The target is a bacterial toxin of the RelE/ParE family, from a type II toxin-antitoxin system.

Target sequence: MQNVVFYKTPEGKSEIIEFLDDLQGRVETDKNARILREKMISYMKALACYGTRIGRPRVKHLEGDLWELRVLRYRVLFFCRKNGEIVLLHCFLKKSQKTPRRELAKAKRNRNDYIERFGS

Starting nanobody, numbered sequentially along the chain: EVQLVESGGGLVQPGGSLRLSCAASGFTFDTSDMGWFRQAPGQEREFVAWIIGLLDLTYYSDSAKGRFTISRDNAKNTVYLQMNSLKPEDTGVYFCAKSVGSGSYSDGRLSWGQGTQVTVSS

Computed backbone of the complex, before any changes:
């Protein structure tokens, strides 16, 4: 089983944790928020069991050590450390077939910060 | 202010069981990554078990696998370590820990409790 963690800024904040918390605040009145949160957590747990071997269409390689987890219309960008640890970097709503350059850049900034503080 | 308060330690016979508790305050509990370490006299503090907030993914040292279970109760802001089939080698002070920054138990700084003594002897 691989270690799966959320990227946190030096201040201890995680964009993805905040997103999941926002969904949790709406689960009683918004069926779509409930379903999205359940699937997102379930797929993140699957990464711990299988890593990138989950395969397409749920997991897609982007470039180098960067990967994409697909959850309904949302995407979770992550990278794989050399020790096999998976770090969840950035989450966004997919509006087109290609991952926008802006979203990829955000994930790369988060990955670079993580590597600088904790190693690759 | 982060506070971690362990309890539930004690003297137990080999093969027995104990349940440790770590009452937490001063931070957002349900999204925090937390776990247990232990230290025998004259030894370095060693990893025992870890649980990832939100995901509830659990990780164990080789010596803990199959005997120990980490869990959490978000309503009580408490992390537990259920220890079964205890051996004299499990004797030591058990510390609750919380990650600071990183979610990994091996990479970053940890906040520590004061510890609770576990003694396994006949």
């Amino acid at each position: 089983m691989q270690n799966v963690v959320f990227y946190k800024t030096p201040e201890g904040k995680s964009e993805i944790i905040e997103f999941l918390d926002d969904l949790q605040g709406r689960v009683e009145t918004d069926k779509n928020a409930r379903i999205l949160r359940e699937k997102m957590i379930s797929y993140m747990k699957a990464l711990a069991c299988y890593g990138t071997r989950i395969g397409r269409p749920r997991v897609k390689h982007l470039e180098g050590d960067l990967w994409e987890l697909r959850v309904l219309r949302y995407r979770v960008l992550f990278f794989c450390r050399k020790n096999g640890e998976i770090v969840l970097l950035h989450c966004f709503l997919k509006k087109s077939q290609k991952t926008p350059r802006r979203e990829l850049a955000k994930a790369k900034r988060n990955r670079n910060d993580y590597i600088e503080r904790f190693g690759s | 202010e982060v506070q971690l308060v362990e309890s539930g330690g004690g003297l137990v016979q080999p093969g027995g069981s104990l349940r440790l508790s770590c009452a937490a305050s001063g931070f957002t509990f349900d999204t925090s990554d937390m776990g247990w370490f232990r230290q025998a006299p004259g030894q370095e503090r060693e990893f025992v078990a870890w649980i990832i907030g939100l995901l509830d993914l659990t990780y164990y040292s080789d010596s803990a696998k199959g005997r120990f279970t980490i869990s959490r109760d978000n309503a009580k802001n408490t992390v537990y370590l259920q220890m079964n089939s205890l051996k004299p080698e499990d004797t030591g002070v058990y510390f609750c820990a919380k990650s600071v920054g990183s979610g990994s138990y091996s990479d970053g700084r940890l906040s520590w409790g004061q510890g609770t003594q576990v003694t396994v002897s006949s």

All structures and effects on binding described here were computed, and none was tested by experiment.

## Candidate 1: S102G

In the binder's CDR3, S102 rested against the target's helical residue F118. Per the model, S102G probably enhanced recognition of the target greatly, and it became the baseline. The glycine only grazed target K8 and F118, so the benefit may have come from relieved crowding or a freer backbone.

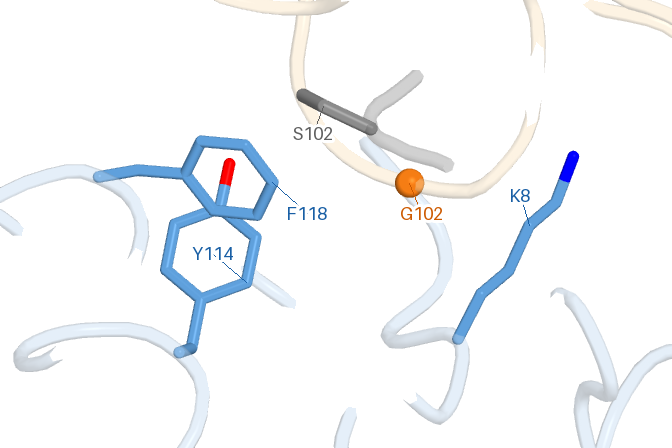
S102G near target K8, Y114 and F118, with the old side chain gray, the new one orange and target residues blue. Only one of the repeated predictions is pictured each time, with dashes for its possible hydrogen bonds; some don't hold up in repeat predictions, and the text doesn't count them.

## Candidate 2: L55N

L55, in CDR2, lay against target F6, I41 and M44, and its backbone hydrogen-bonded to K45. L55N was predicted to render the binder far less potent at binding than the baseline. The candidate could not be placed reliably, but a polar amide was probably a poor match for this hydrophobic patch.

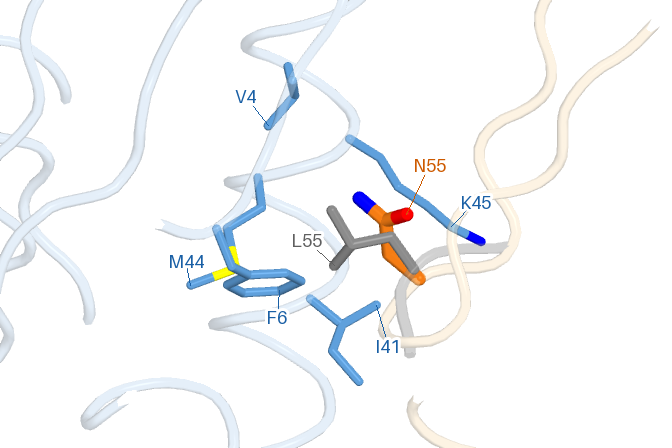
L55N laid onto the baseline pose, beside target V4, F6, I41, M44 and K45.

## Candidate 3: I52L and D107W

I52 of CDR2 brushed target N3, V4 and F6, while D107 of CDR3 formed a salt bridge with target R81. Introducing I52L and D107W brought a steep decline in predicted binding. No dependable pose emerged. Trading a salt bridge for a bulky ring was a plausible cause, although the reshaped side chain at position 52 could have contributed.

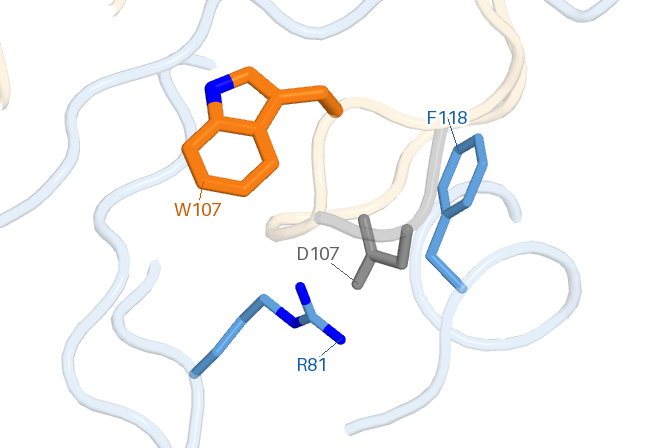
D107W laid onto the baseline pose, near target R81 and F118.

## Candidate 4: G101P and S106R

Within CDR3, G101 lightly touched target K8 and G12, and S106 had no consistent partner. Carrying G101P and S106R, the modeled complex appeared far less stable than the baseline. Its geometry was uncertain. Proline restricts the backbone and may have distorted the loop, but this candidate did not separate the two substitutions.

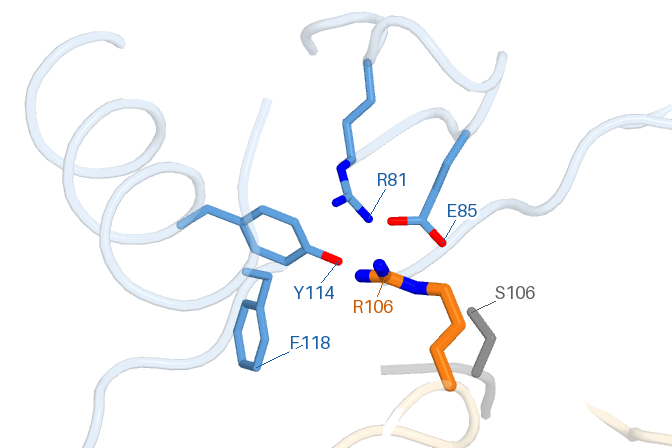
S106R laid onto the baseline pose, with target R81, E85, Y114 and F118.

## Candidate 5: S104D

S104, in CDR3, hydrogen-bonded to E85 on a target strand. According to the model, S104D probably impaired recognition severely. The binding arrangement was left unresolved, though repulsion offered a likely explanation: a hydroxyl able to donate a hydrogen bond had become a negative charge beside a glutamate.

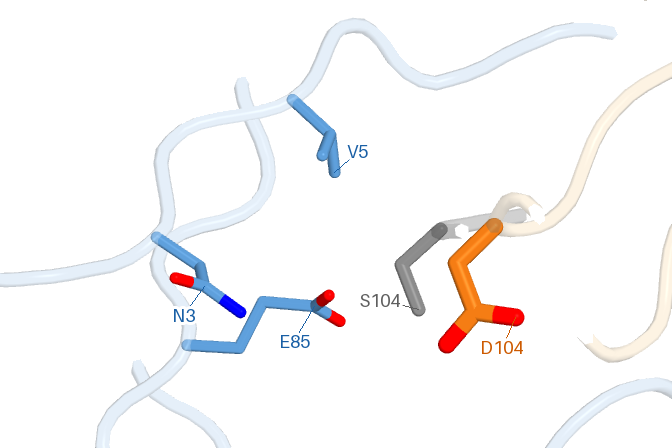
S104D with target N3, V5 and E85.

## Candidate 6: Y59T

Y59 of CDR2 lay along target M1, Q2 and N3 and hydrogen-bonded to the backbone of Q2 and V4. Y59T was expected to make the binder much less potent at binding. Threonine held no lasting contact, the pose shifted, and binder L54 lost touch with target L20. Threonine kept a hydroxyl but presumably lacked the reach and broad ring that secured the target's N-terminus.

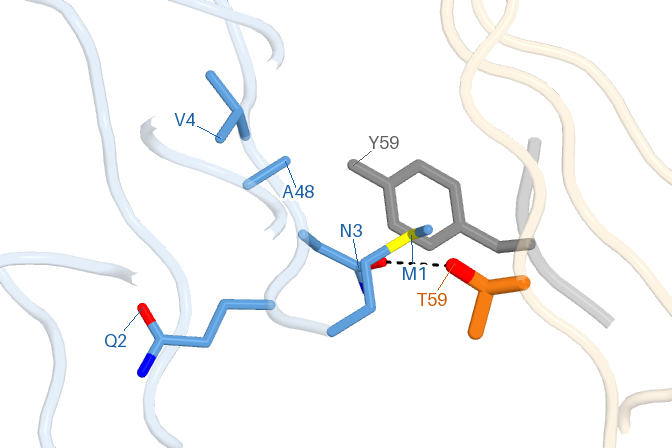
Y59T beside target M1, Q2, N3, V4 and A48.

## Candidate 7: G103Y

G103, in CDR3, skimmed target V5, Y114 and F118. With G103Y came a large drop in computed binding. The model settled on no trustworthy placement. Aromatic neighbors can favor another ring, but this site probably had too little room for one.

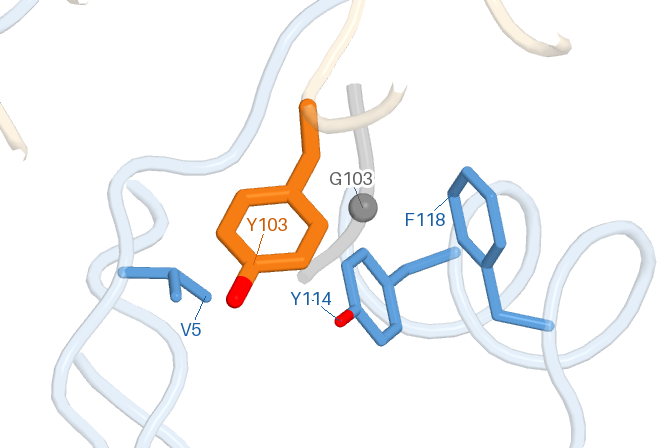
G103Y with target V5, Y114 and F118.

## Candidate 8: G103M and Y105S

This candidate changed the same glycine together with CDR3's Y105, which leaned on target N3. With G103M and Y105S, the predicted complex looked much less stable than the baseline. Its contacts could not be assigned with confidence. Methionine may have crowded the site, the loss of the tyrosine ring may have removed support, or both.

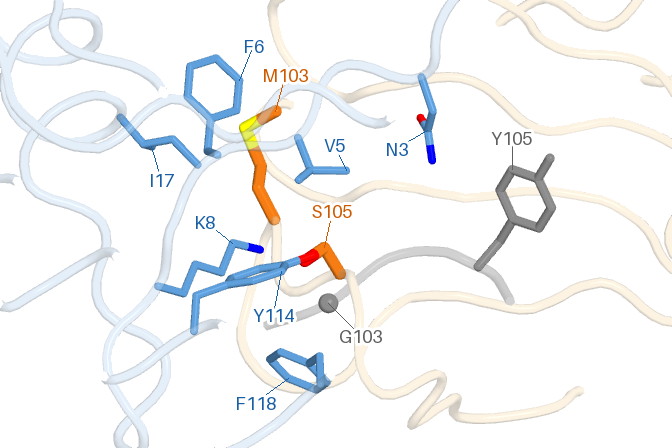
G103M and Y105S laid onto the baseline pose, with target N3, V5, F6, K8, I17, Y114 and F118.

## Candidate 9: S104A

S104A removed the CDR3 hydroxyl that bonded to target E85. Per the model, it probably impaired recognition. Alanine found no steady partner, and the binder adopted a different pose. The loss was milder than with aspartate, consistent with giving up a hydrogen bond without adding repulsion.

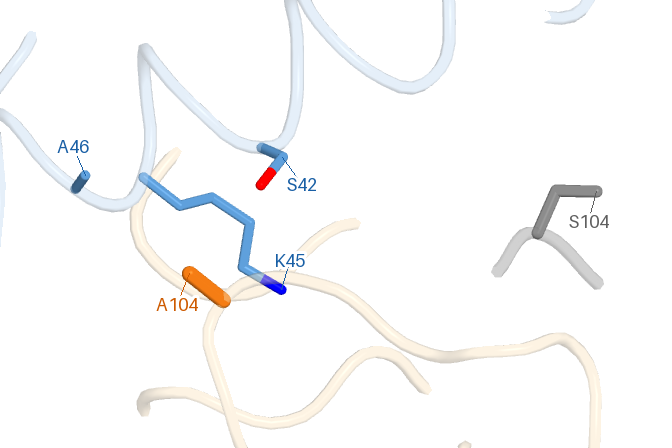
S104A with the earlier binder laid onto the new pose, near target S42, K45 and A46.

## Candidate 10: I52T and S106R

Binder I52 made only glancing contact with target N3, V4 and F6, and binder S106 made none that lasted. Together, I52T and S106R were predicted to render the binder more potent at binding, and both joined S102G in the baseline.

T52 just reached target N3, and R106 just reached target N83. Binder L55 gained contact with target V4, while binder Y59 lost its hydrogen bond to that residue's backbone. A smaller residue at 52 may have let CDR2 settle, and arginine may have suited the nearby target E85, but neither could be credited alone. The result also cast suspicion on G101P in candidate 4.

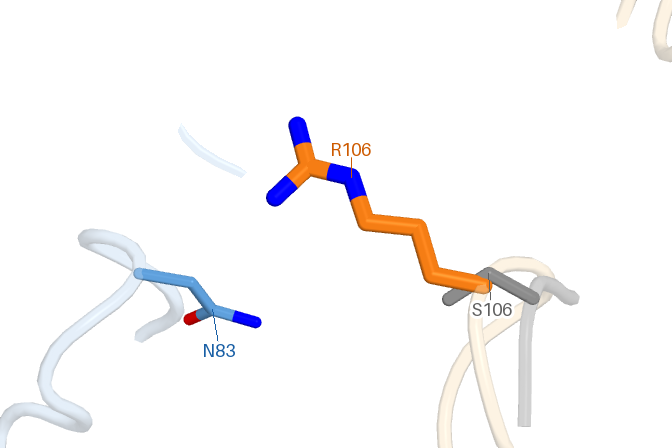
S106R beside target N83.

## Candidate 11: S104Y and D107V

In CDR3, S104 bonded to target E85, and D107 paired with target R81 while lying near E85's like charge. Introducing S104Y and D107V produced a sharp decline in predicted binding.

Y104 pressed against target N3, V5 and E85 and hydrogen-bonded to R81 and E85, while V107 met target F118. However, the salt bridge was gone, binder L55 lost target V4, and binder Y59 lost target M1. Those losses may have outweighed the additions, with each substitution's share unknown.

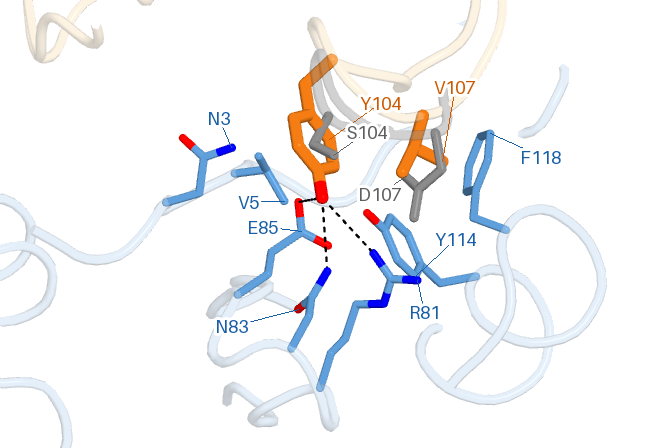
S104Y and D107V among target N3, V5, R81, N83, E85, Y114 and F118.

## Candidate 12: G103D

Binder G103 still sat at the edge of target V5, Y114 and F118. Carrying G103D, the computed complex appeared far less stable than the baseline. Aspartate kept only a faint contact with Y114, and binder L57 parted from target M1. A charge was probably costly to accommodate among these largely nonpolar side chains.

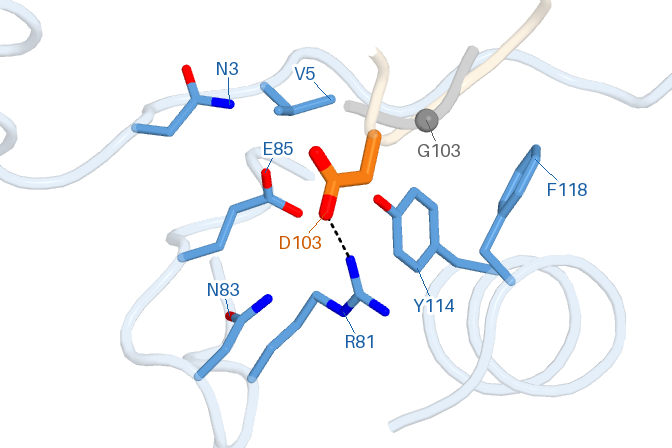
G103D with target N3, V5, R81, N83, E85, Y114 and F118.

## Candidate 13: G102E

G102 of CDR3 grazed target K8 and F118. The model indicated that G102E probably weakened recognition greatly. It gave no reliable pose, and thus no evidence of a salt bridge to K8. As with the original serine, a side chain here may have crowded or strained the loop.

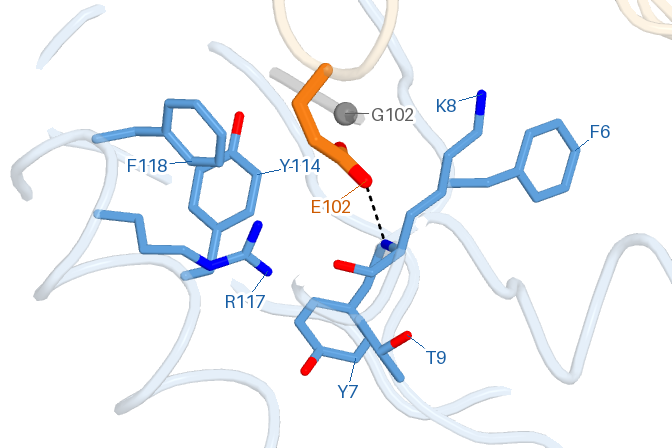
G102E near target F6, Y7, K8, T9, Y114, R117 and F118.

## Candidate 14: G102V

G102V put a branched, nonpolar side chain on the same glycine, next to target K8 and F118. It was predicted to leave the binder far less potent at binding. Yet valine packed against both residues, binder G101 gained a backbone hydrogen bond to K8, and binder Y59 traded packing on target Q2 for a hydrogen bond to N3. These contacts did not explain the decline; the loop may have needed glycine's backbone freedom.

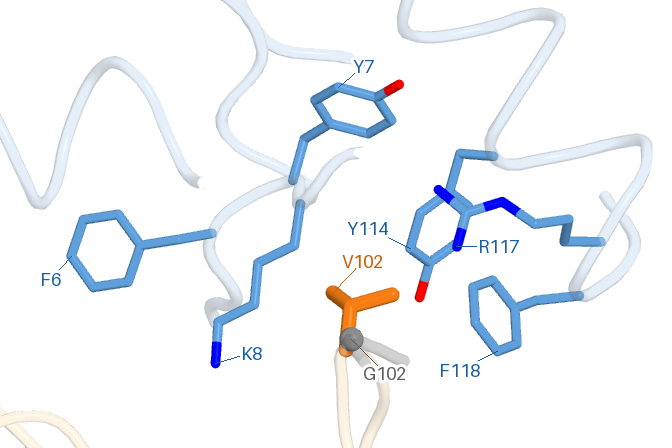
G102V near target F6, Y7, K8, Y114, R117 and F118.

## Candidate 15: L54D

L54, in CDR2, nestled against target F6, I17 and L20. Introducing L54D led to a large fall in modeled binding. Aspartate retained only I17 and lay close to the target's negative D21. Lost hydrophobic contact and charge repulsion probably outweighed a new contact between binder R106 and target E85.

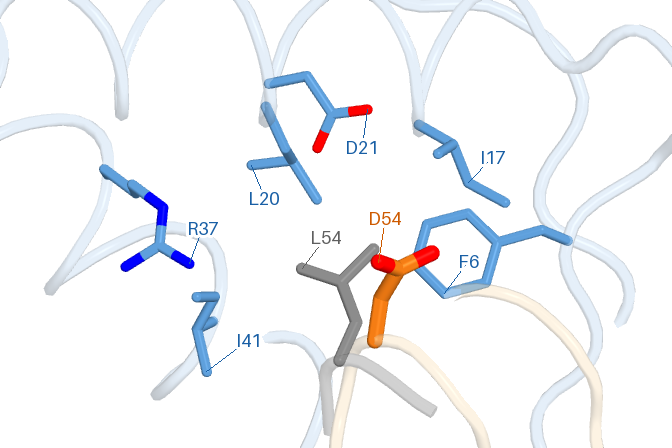
L54D among target F6, I17, L20, D21, R37 and I41.

## Candidate 16: G103A

G103A added a methyl group where the CDR3 glycine skimmed target V5, Y114 and F118. With it, the modeled complex appeared more stable than the baseline, and the substitution was kept.

Alanine packed against F118. Binder G102 gained a backbone hydrogen bond to target Y114, binder Y105 met target N3, and binder R109 bonded to the backbone of target R117, although binder L57 lost target A48. A methyl seemingly filled a space unsuited to larger or charged groups and helped seat the loop.

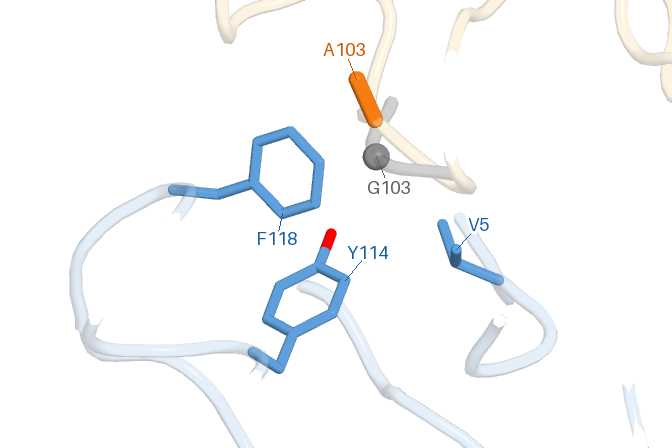
G103A with target V5, Y114 and F118.

## The final design and what the predictions favored

The best design carried I52T, S102G, G103A and S106R and was predicted to bind far better than the start, with a confidently modeled interface.

Final sequence: EVQLVESGGGLVQPGGSLRLSCAASGFTFDTSDMGWFRQAPGQEREFVAWITGLLDLTYYSDSAKGRFTISRDNAKNTVYLQMNSLKPEDTGVYFCAKSVGGASYRDGRLSWGQGTQVTVSS

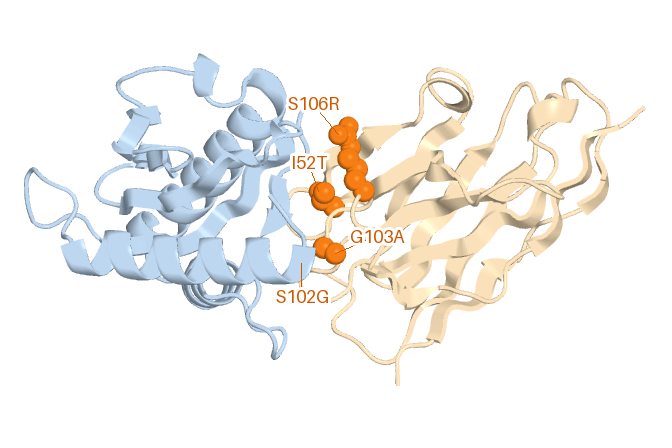
The final complex, with the target pale blue, the binder pale orange and side chains that differ from the start as orange spheres.

In CDR2, the predictions favored hydrophobic side chains at 54 and 55, covering target V4, F6, I17, L20, I41 and M44, and a tyrosine at 59 along the target's N-terminus. In CDR3, they favored glycine at 102 and alanine at 103 beside target Y114 and F118. Polar partners completed the interface: binder S104 hydrogen-bonded to target E85, while binder R106 and D107 formed salt bridges with target E85 and R81, respectively. T52 and R106 were supported only as a pair.

The predictions argued against polar replacements for the two leucines, a shortened residue at 59, side chains at 102, bulk at 103, and negative charge anywhere from 102 to 104. Added contacts alone were no guarantee of better predicted binding.